# Designing a nanobody against a Eubacterium sce7726 family protein

A phenylalanine on a helix marks the binding site on the target, an sce7726 family protein from Eubacterium. Nonpolar residues surround it, and beside them runs a strand whose backbone is open to hydrogen bonding.

Target sequence: MLYDKDIREPLFDFLDDIYLTNRIIEEKQMGCSRADVVMVTPLAIYGIEIKSDADTYARLKRQVRDYDNFYDYNYVVVGTSHAYHIQEHVPDYWGIITVEQKKQ

Starting nanobody (VHH) sequence: QVQLQESGGGLVQAGGSLRLSCAASGSSIEDYPAGWYRQAPGKQREFVAISKGLISRYAGSVKGRFTISRDNAKNTVYLQMNSLEPEDTAVYYCNVIMGIDQYWGQGTQVTVSA

All structures and outcomes described here are a model's predictions, plausible but untested by experiment. Residues are numbered sequentially along each chain, without an antibody numbering scheme.

The starting binder engages mainly through CDR2. Its I50 and I55 touch that phenylalanine, target F14, while the backbones of L54, S56 and Y58 pair with target E100, T98 and I96. Each step makes one or more swaps in the reference, the best design so far, and is judged against it.

## 1. L54→Y/R57→N

The CDR2 swaps L54→Y/R57→N rank worse than the starting design, which remains the reference. The tyrosine keeps the leucine's backbone hydrogen bond to target E100 and its contacts with E100 and K102. The asparagine still touches target I97 and reaches F14 and the I96 backbone, but gives up the arginine's hydrogen bond and packing with Y75. Binder I55 also loses target L11. These losses may account for the decline, though neither swap is isolated.

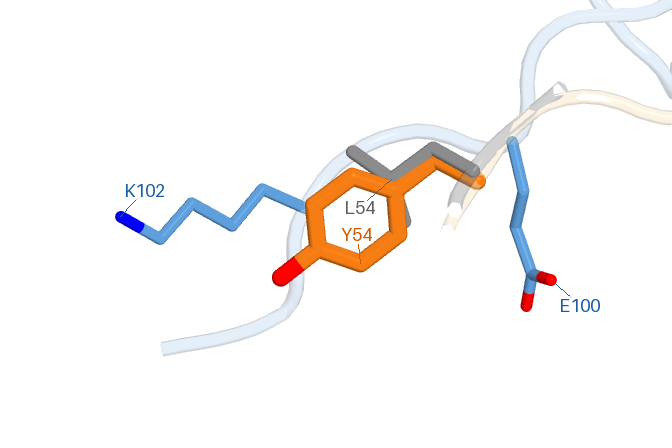
L54→Y beside target E100 and K102, with the old side chain in gray, the new one in orange and target residues in blue. Only one of the repeated predictions is pictured each time, with dashes for its possible hydrogen bonds; the discussion ignores those that don't recur across predictions.

## 2. L54→H

On its own, L54→H is predicted to be strongly deleterious. The leucine lies against target E100 and K102, whereas the histidine variant cannot be placed reliably on the target. A rigid, polar ring may suit the aliphatic stems of those residues poorly, but no new contacts are available to check this.

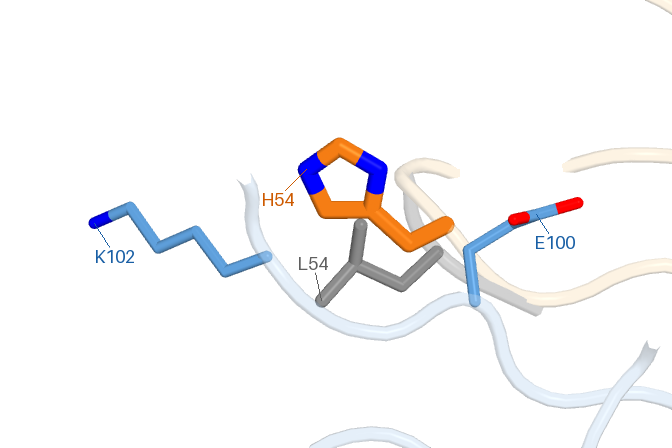
L54→H near target E100 and K102, with the variant laid onto the earlier design's pose.

## 3. I55→F

The CDR2 swap I55→F outperforms the reference in silico and is carried forward. The isoleucine sits among target P10, L11, F14 and V99, a nonpolar pocket between helix and strand. Phenylalanine retains these partners and also reaches I7, which suggests that the larger ring fills the pocket more completely.

Elsewhere, binder Y58 settles against target I96, and framework K63 gains hydrogen bonds to the backbone of target P91 and D92. The improvement comes despite binder I50 parting from target F14 and binder K52 losing its salt bridge to target D13.

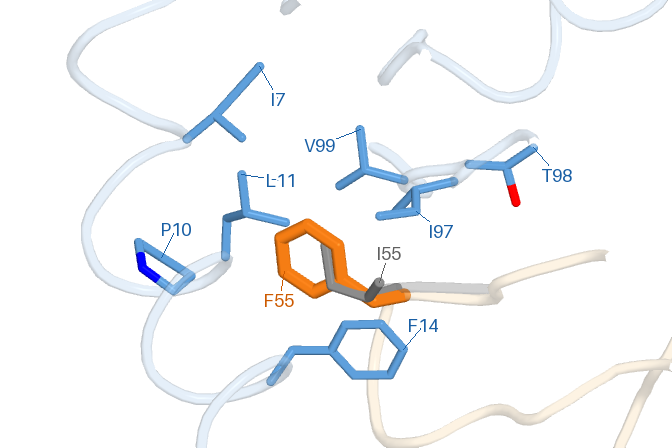
I55→F among target I7, P10, L11, F14, I97, T98 and V99.

## 4. P33→H

With P33→H in CDR1, the design ranks far worse. The proline rests on D17 and I18 of the target helix, and histidine leaves no dependable binding arrangement. Proline is compact and restricts the backbone, so replacing it may crowd the helix or loosen the binder's loop.

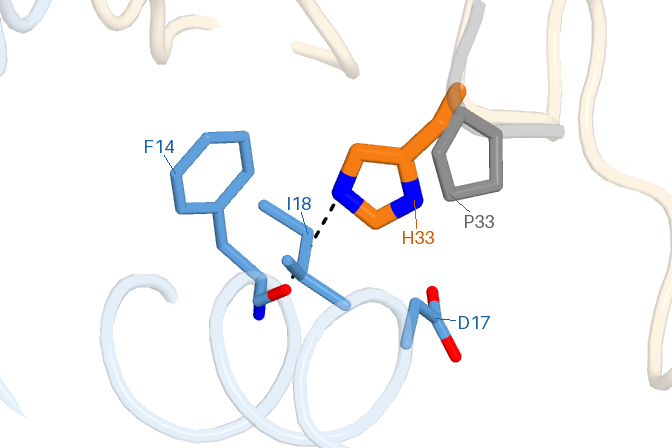
P33→H beside target F14, D17 and I18.

## 5. L54→W/I100→F

Combining L54→W/I100→F, in CDR2 and CDR3, underperforms in silico by a wide margin. The tryptophan preserves the leucine's interactions with target E100 and K102 and adds P10, V99 and Q101. The phenylalanine touches target L20 as the isoleucine does, and binder F55 gains target I97. The contacts do not explain the decline, and a broader footprint evidently need not make a better design.

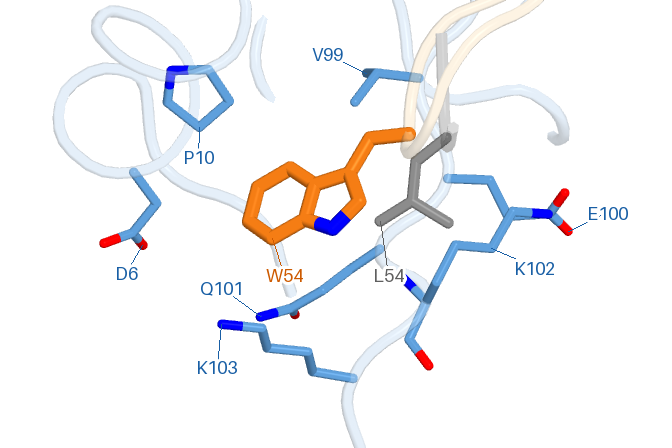
L54→W with target D6, P10, V99, E100, Q101, K102 and K103.

## 6. P33→R/Y58→N

The pair P33→R/Y58→N is predicted to be highly deleterious. In the reference, the proline meets target D17 and I18, while the tyrosine both lies against target I96 and pairs with its backbone. The model finds no convincing placement for the variant. Losing the proline could be enough, given step 4, so the cost of the small, polar asparagine remains unknown.

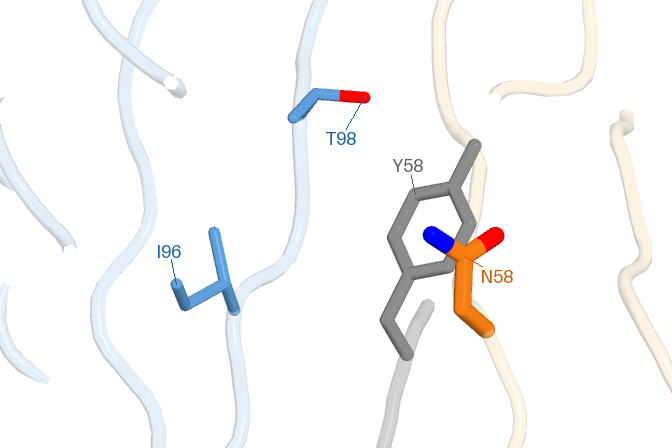
Y58→N beside target I96 and T98.

## 7. K52→Y/Y58→V

A design carrying K52→Y/Y58→V, both in CDR2, ranks far worse, and its position on the target is uncertain. The reference lysine lies against target F14 and D17 and forms a salt bridge with the latter, which tyrosine cannot do. Valine could in principle keep the backbone bond to target I96, but offers less packing surface than the ring it replaces. Either swap, or both, may be responsible.

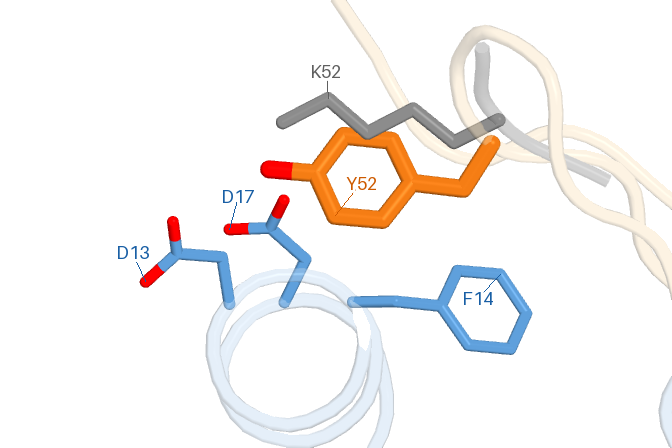
K52→Y near target D13, F14 and D17, with the variant superimposed on the earlier design's pose.

## 8. K52→F/S56→D

The swaps K52→F/S56→D underperform severely in silico and yield no trustworthy complex. An aromatic ring again replaces the lysine that pairs with target D17. The serine, whose backbone bonds to target T98, becomes an aspartate, which is generally unfavorable in strands and could be repelled by nearby target E100. Their effects cannot be separated here.

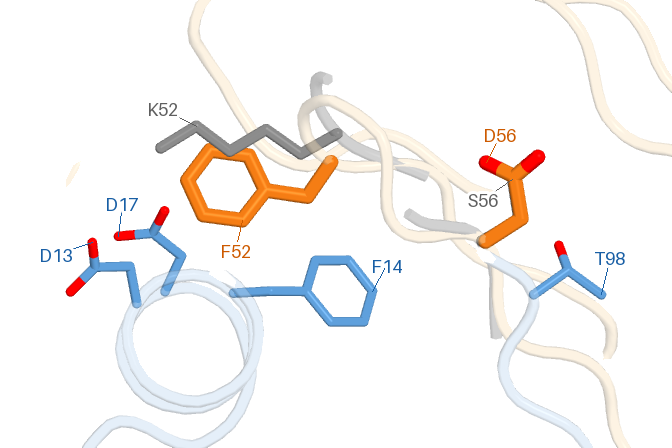
K52→F/S56→D with target D13, F14, D17 and T98, the variant laid onto the earlier design's pose.

## 9. E30→K/R57→M

With E30→K/R57→M, the design ranks far better and becomes the reference, retaining F55. Binder position 30, in CDR1, has no persistent target contact before or after. In the outgoing reference, R57 lies against target F14, I18, Y75 and I97 and hydrogen bonds to Y19 and Y75. Methionine nestles among F14, Y19, Y75 and I97 without those bonds. Binder K63 also gains contact with target W94, while binder K52 stops packing against target D17 but keeps the salt bridge.

A flexible, uncharged side chain plausibly suits this aromatic patch because it avoids burying a charge. However, E30→K could contribute through overall charge or loop shape, so the credit belongs to the pair.

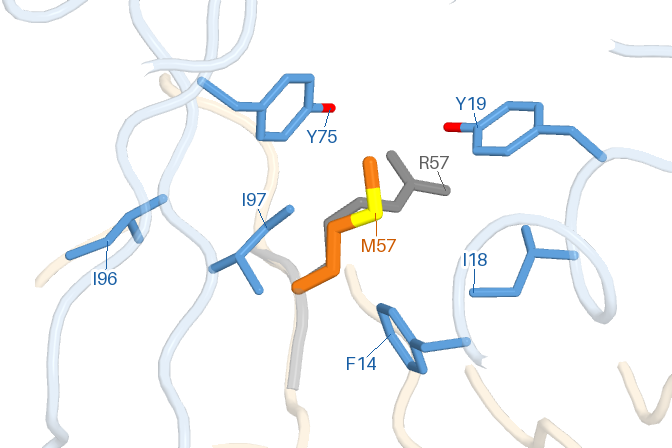
R57→M among target F14, I18, Y19, Y75, I96 and I97.

## 10. S28→N/I100→T

The combination S28→N/I100→T is predicted to be neutral and is not retained. Neither serine nor asparagine at CDR1 position 28 engages the target consistently. In CDR3, the isoleucine rests on target L20, which the smaller threonine only grazes. This nonpolar contact therefore seems to contribute little.

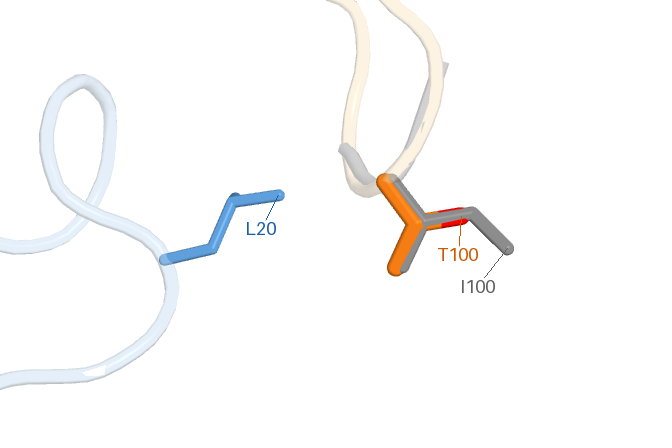
Binder I100→T beside target L20.

## 11. K52→S

The single swap K52→S ranks about level with the reference, which keeps its lysine. Serine still touches target F14 but forfeits the salt bridge to D17, so that bridge appears dispensable. The declines in steps 7 and 8 thus more likely reflect aromatic bulk at position 52, or the accompanying swaps, than the loss of charge.

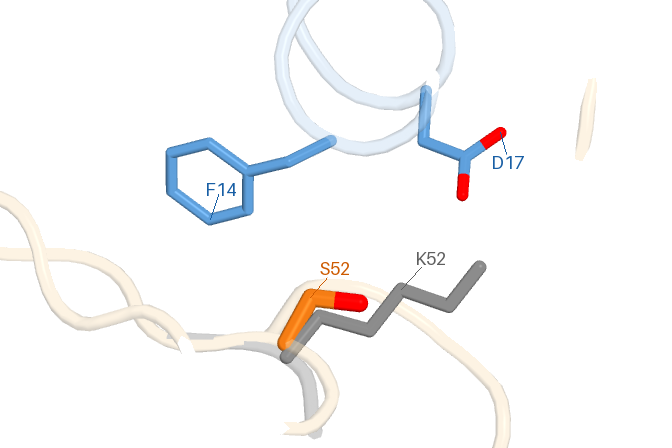
K52→S beside target F14 and D17.

## 12. L54→N/F55→W

Introducing L54→N/F55→W is predicted to be strongly deleterious, and the binder shifts on the target. The tryptophan keeps target P10, F14 and V99 but trades I7 and L11 for L2, E100 and Q101. The backbone bond from position 54 moves from target E100 to K102, and the one between binder S56 and target T98 disappears.

Binder P33 and M57 also lose target I18 and Y19, respectively, and new contacts from binder F47, I50 and K52 do not compensate. Tryptophan may be too large for the pocket and so disturb the strand pairing, although the asparagine could also drive the shift.

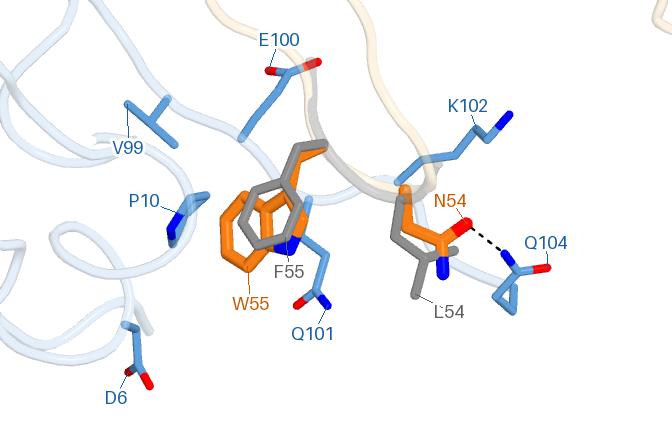
L54→N/F55→W with target D6, P10, V99, E100, Q101, K102 and Q104, the old binder laid onto the new pose.

## 13. P33→M/M57→V

The variant P33→M/M57→V ranks far worse and has no well-defined docking geometry. It removes the proline from target D17 and I18, and its short, branched valine probably cannot span target F14, Y19, Y75 and I97 as methionine does. Both are plausible causes.

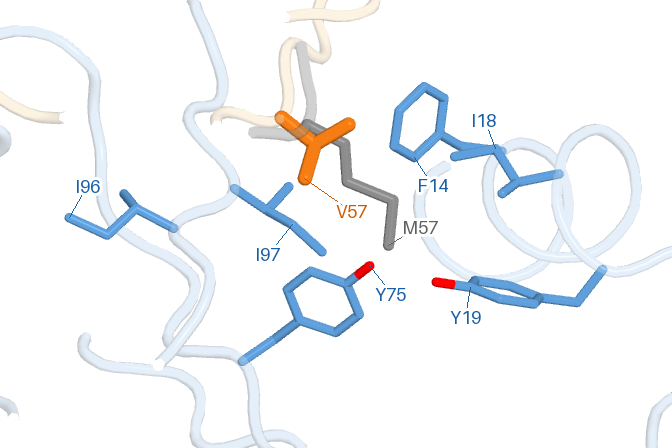
M57→V among target F14, I18, Y19, Y75, I96 and I97.

## 14. L54→R/S56→H

Together, L54→R/S56→H perform much like the reference in silico and are not adopted. The arginine keeps the leucine's interactions with target E100, exchanges K102 for V99 and adds a hydrogen bond to the E100 backbone. The histidine preserves the serine's backbone bond to target T98 and also touches E100. The intact strand pairing may help these side chains to be tolerated, though step 5 shows that the E100 bond is no guarantee.

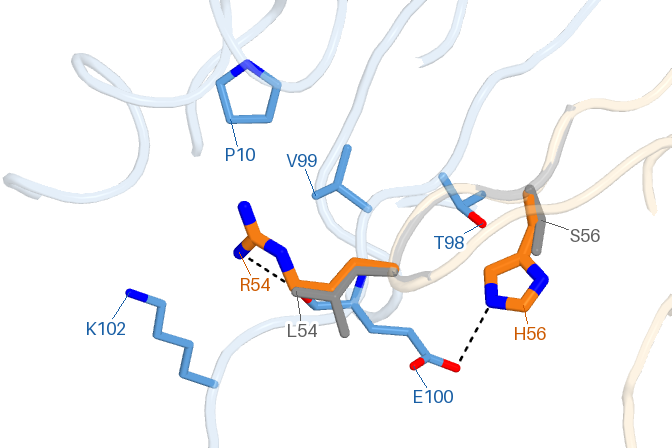
L54→R/S56→H beside target P10, T98, V99, E100 and K102.

## 15. P33→R/L54→E

With P33→R/L54→E, the design greatly underperforms in silico and docks differently. The arginine forms salt bridges with target D13 and D17 but lacks the proline's contact with I18. The glutamate hydrogen bonds to target Q101, and its backbone pairs with K102 in place of E100. The new polar interactions apparently cannot make up for leaving the original arrangement.

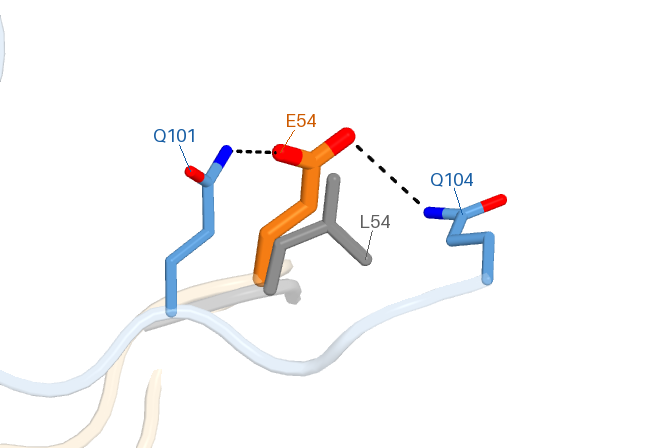
L54→E near target Q101 and Q104, with the old binder superimposed on the new pose.

## 16. L54→M

The swap L54→M is predicted to be neutral, so the leucine stays. Methionine maintains the backbone bond to target E100 while its side chain leans on P10 and V99 instead of E100 and K102. Binder F55 also gains target I97. A flexible nonpolar chain seems to serve about equally well in either location.

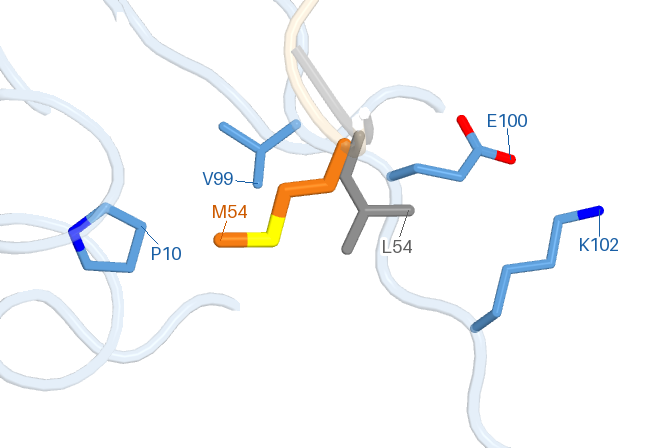
L54→M beside target P10, V99, E100 and K102.

## The final design and what the target favors

The best design is the reference from step 9, carrying E30→K/I55→F/R57→M. It ranks far better than the start, and its interface is predicted with confidence.

Final sequence: QVQLQESGGGLVQAGGSLRLSCAASGSSIKDYPAGWYRQAPGKQREFVAISKGLFSMYAGSVKGRFTISRDNAKNTVYLQMNSLEPEDTAVYYCNVIMGIDQYWGQGTQVTVSA

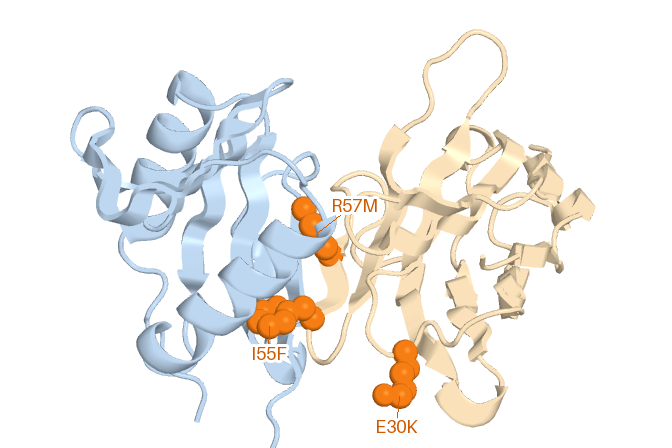
The final complex, with the target in pale blue, the binder in pale orange and the side chains that differ from the start as orange spheres.

The predictions favor a binder whose CDR2 backbone, at positions 54, 56 and 58, pairs with target E100, T98 and I96 while nonpolar side chains flank target F14. Phenylalanine is preferred at binder position 55, where it reaches target I7 and L11, and this is the only gain traced to a single swap. Methionine at 57 appears to suit the patch around target Y19 and Y75, although its benefit is seen only alongside binder K30. Binder P33 on the helix and K63 at the target's P91 to W94 loop support this core.

At binder position 54, the predictions accept leucine, methionine or, alongside H56, arginine, all with substantial aliphatic portions. The salt bridge from binder K52 and the contact from binder I100 appear optional. The predictions argue against replacing P33 or placing a ring at 54, with histidine alone sufficient to harm either position. On the weaker evidence of paired swaps, they also disfavor aromatics at 52, asparagine or glutamate at 54, tryptophan at 55, aspartate at 56 and short side chains at 57 or 58. Above all, they favor filling the nonpolar surface while keeping the strand pairing in register.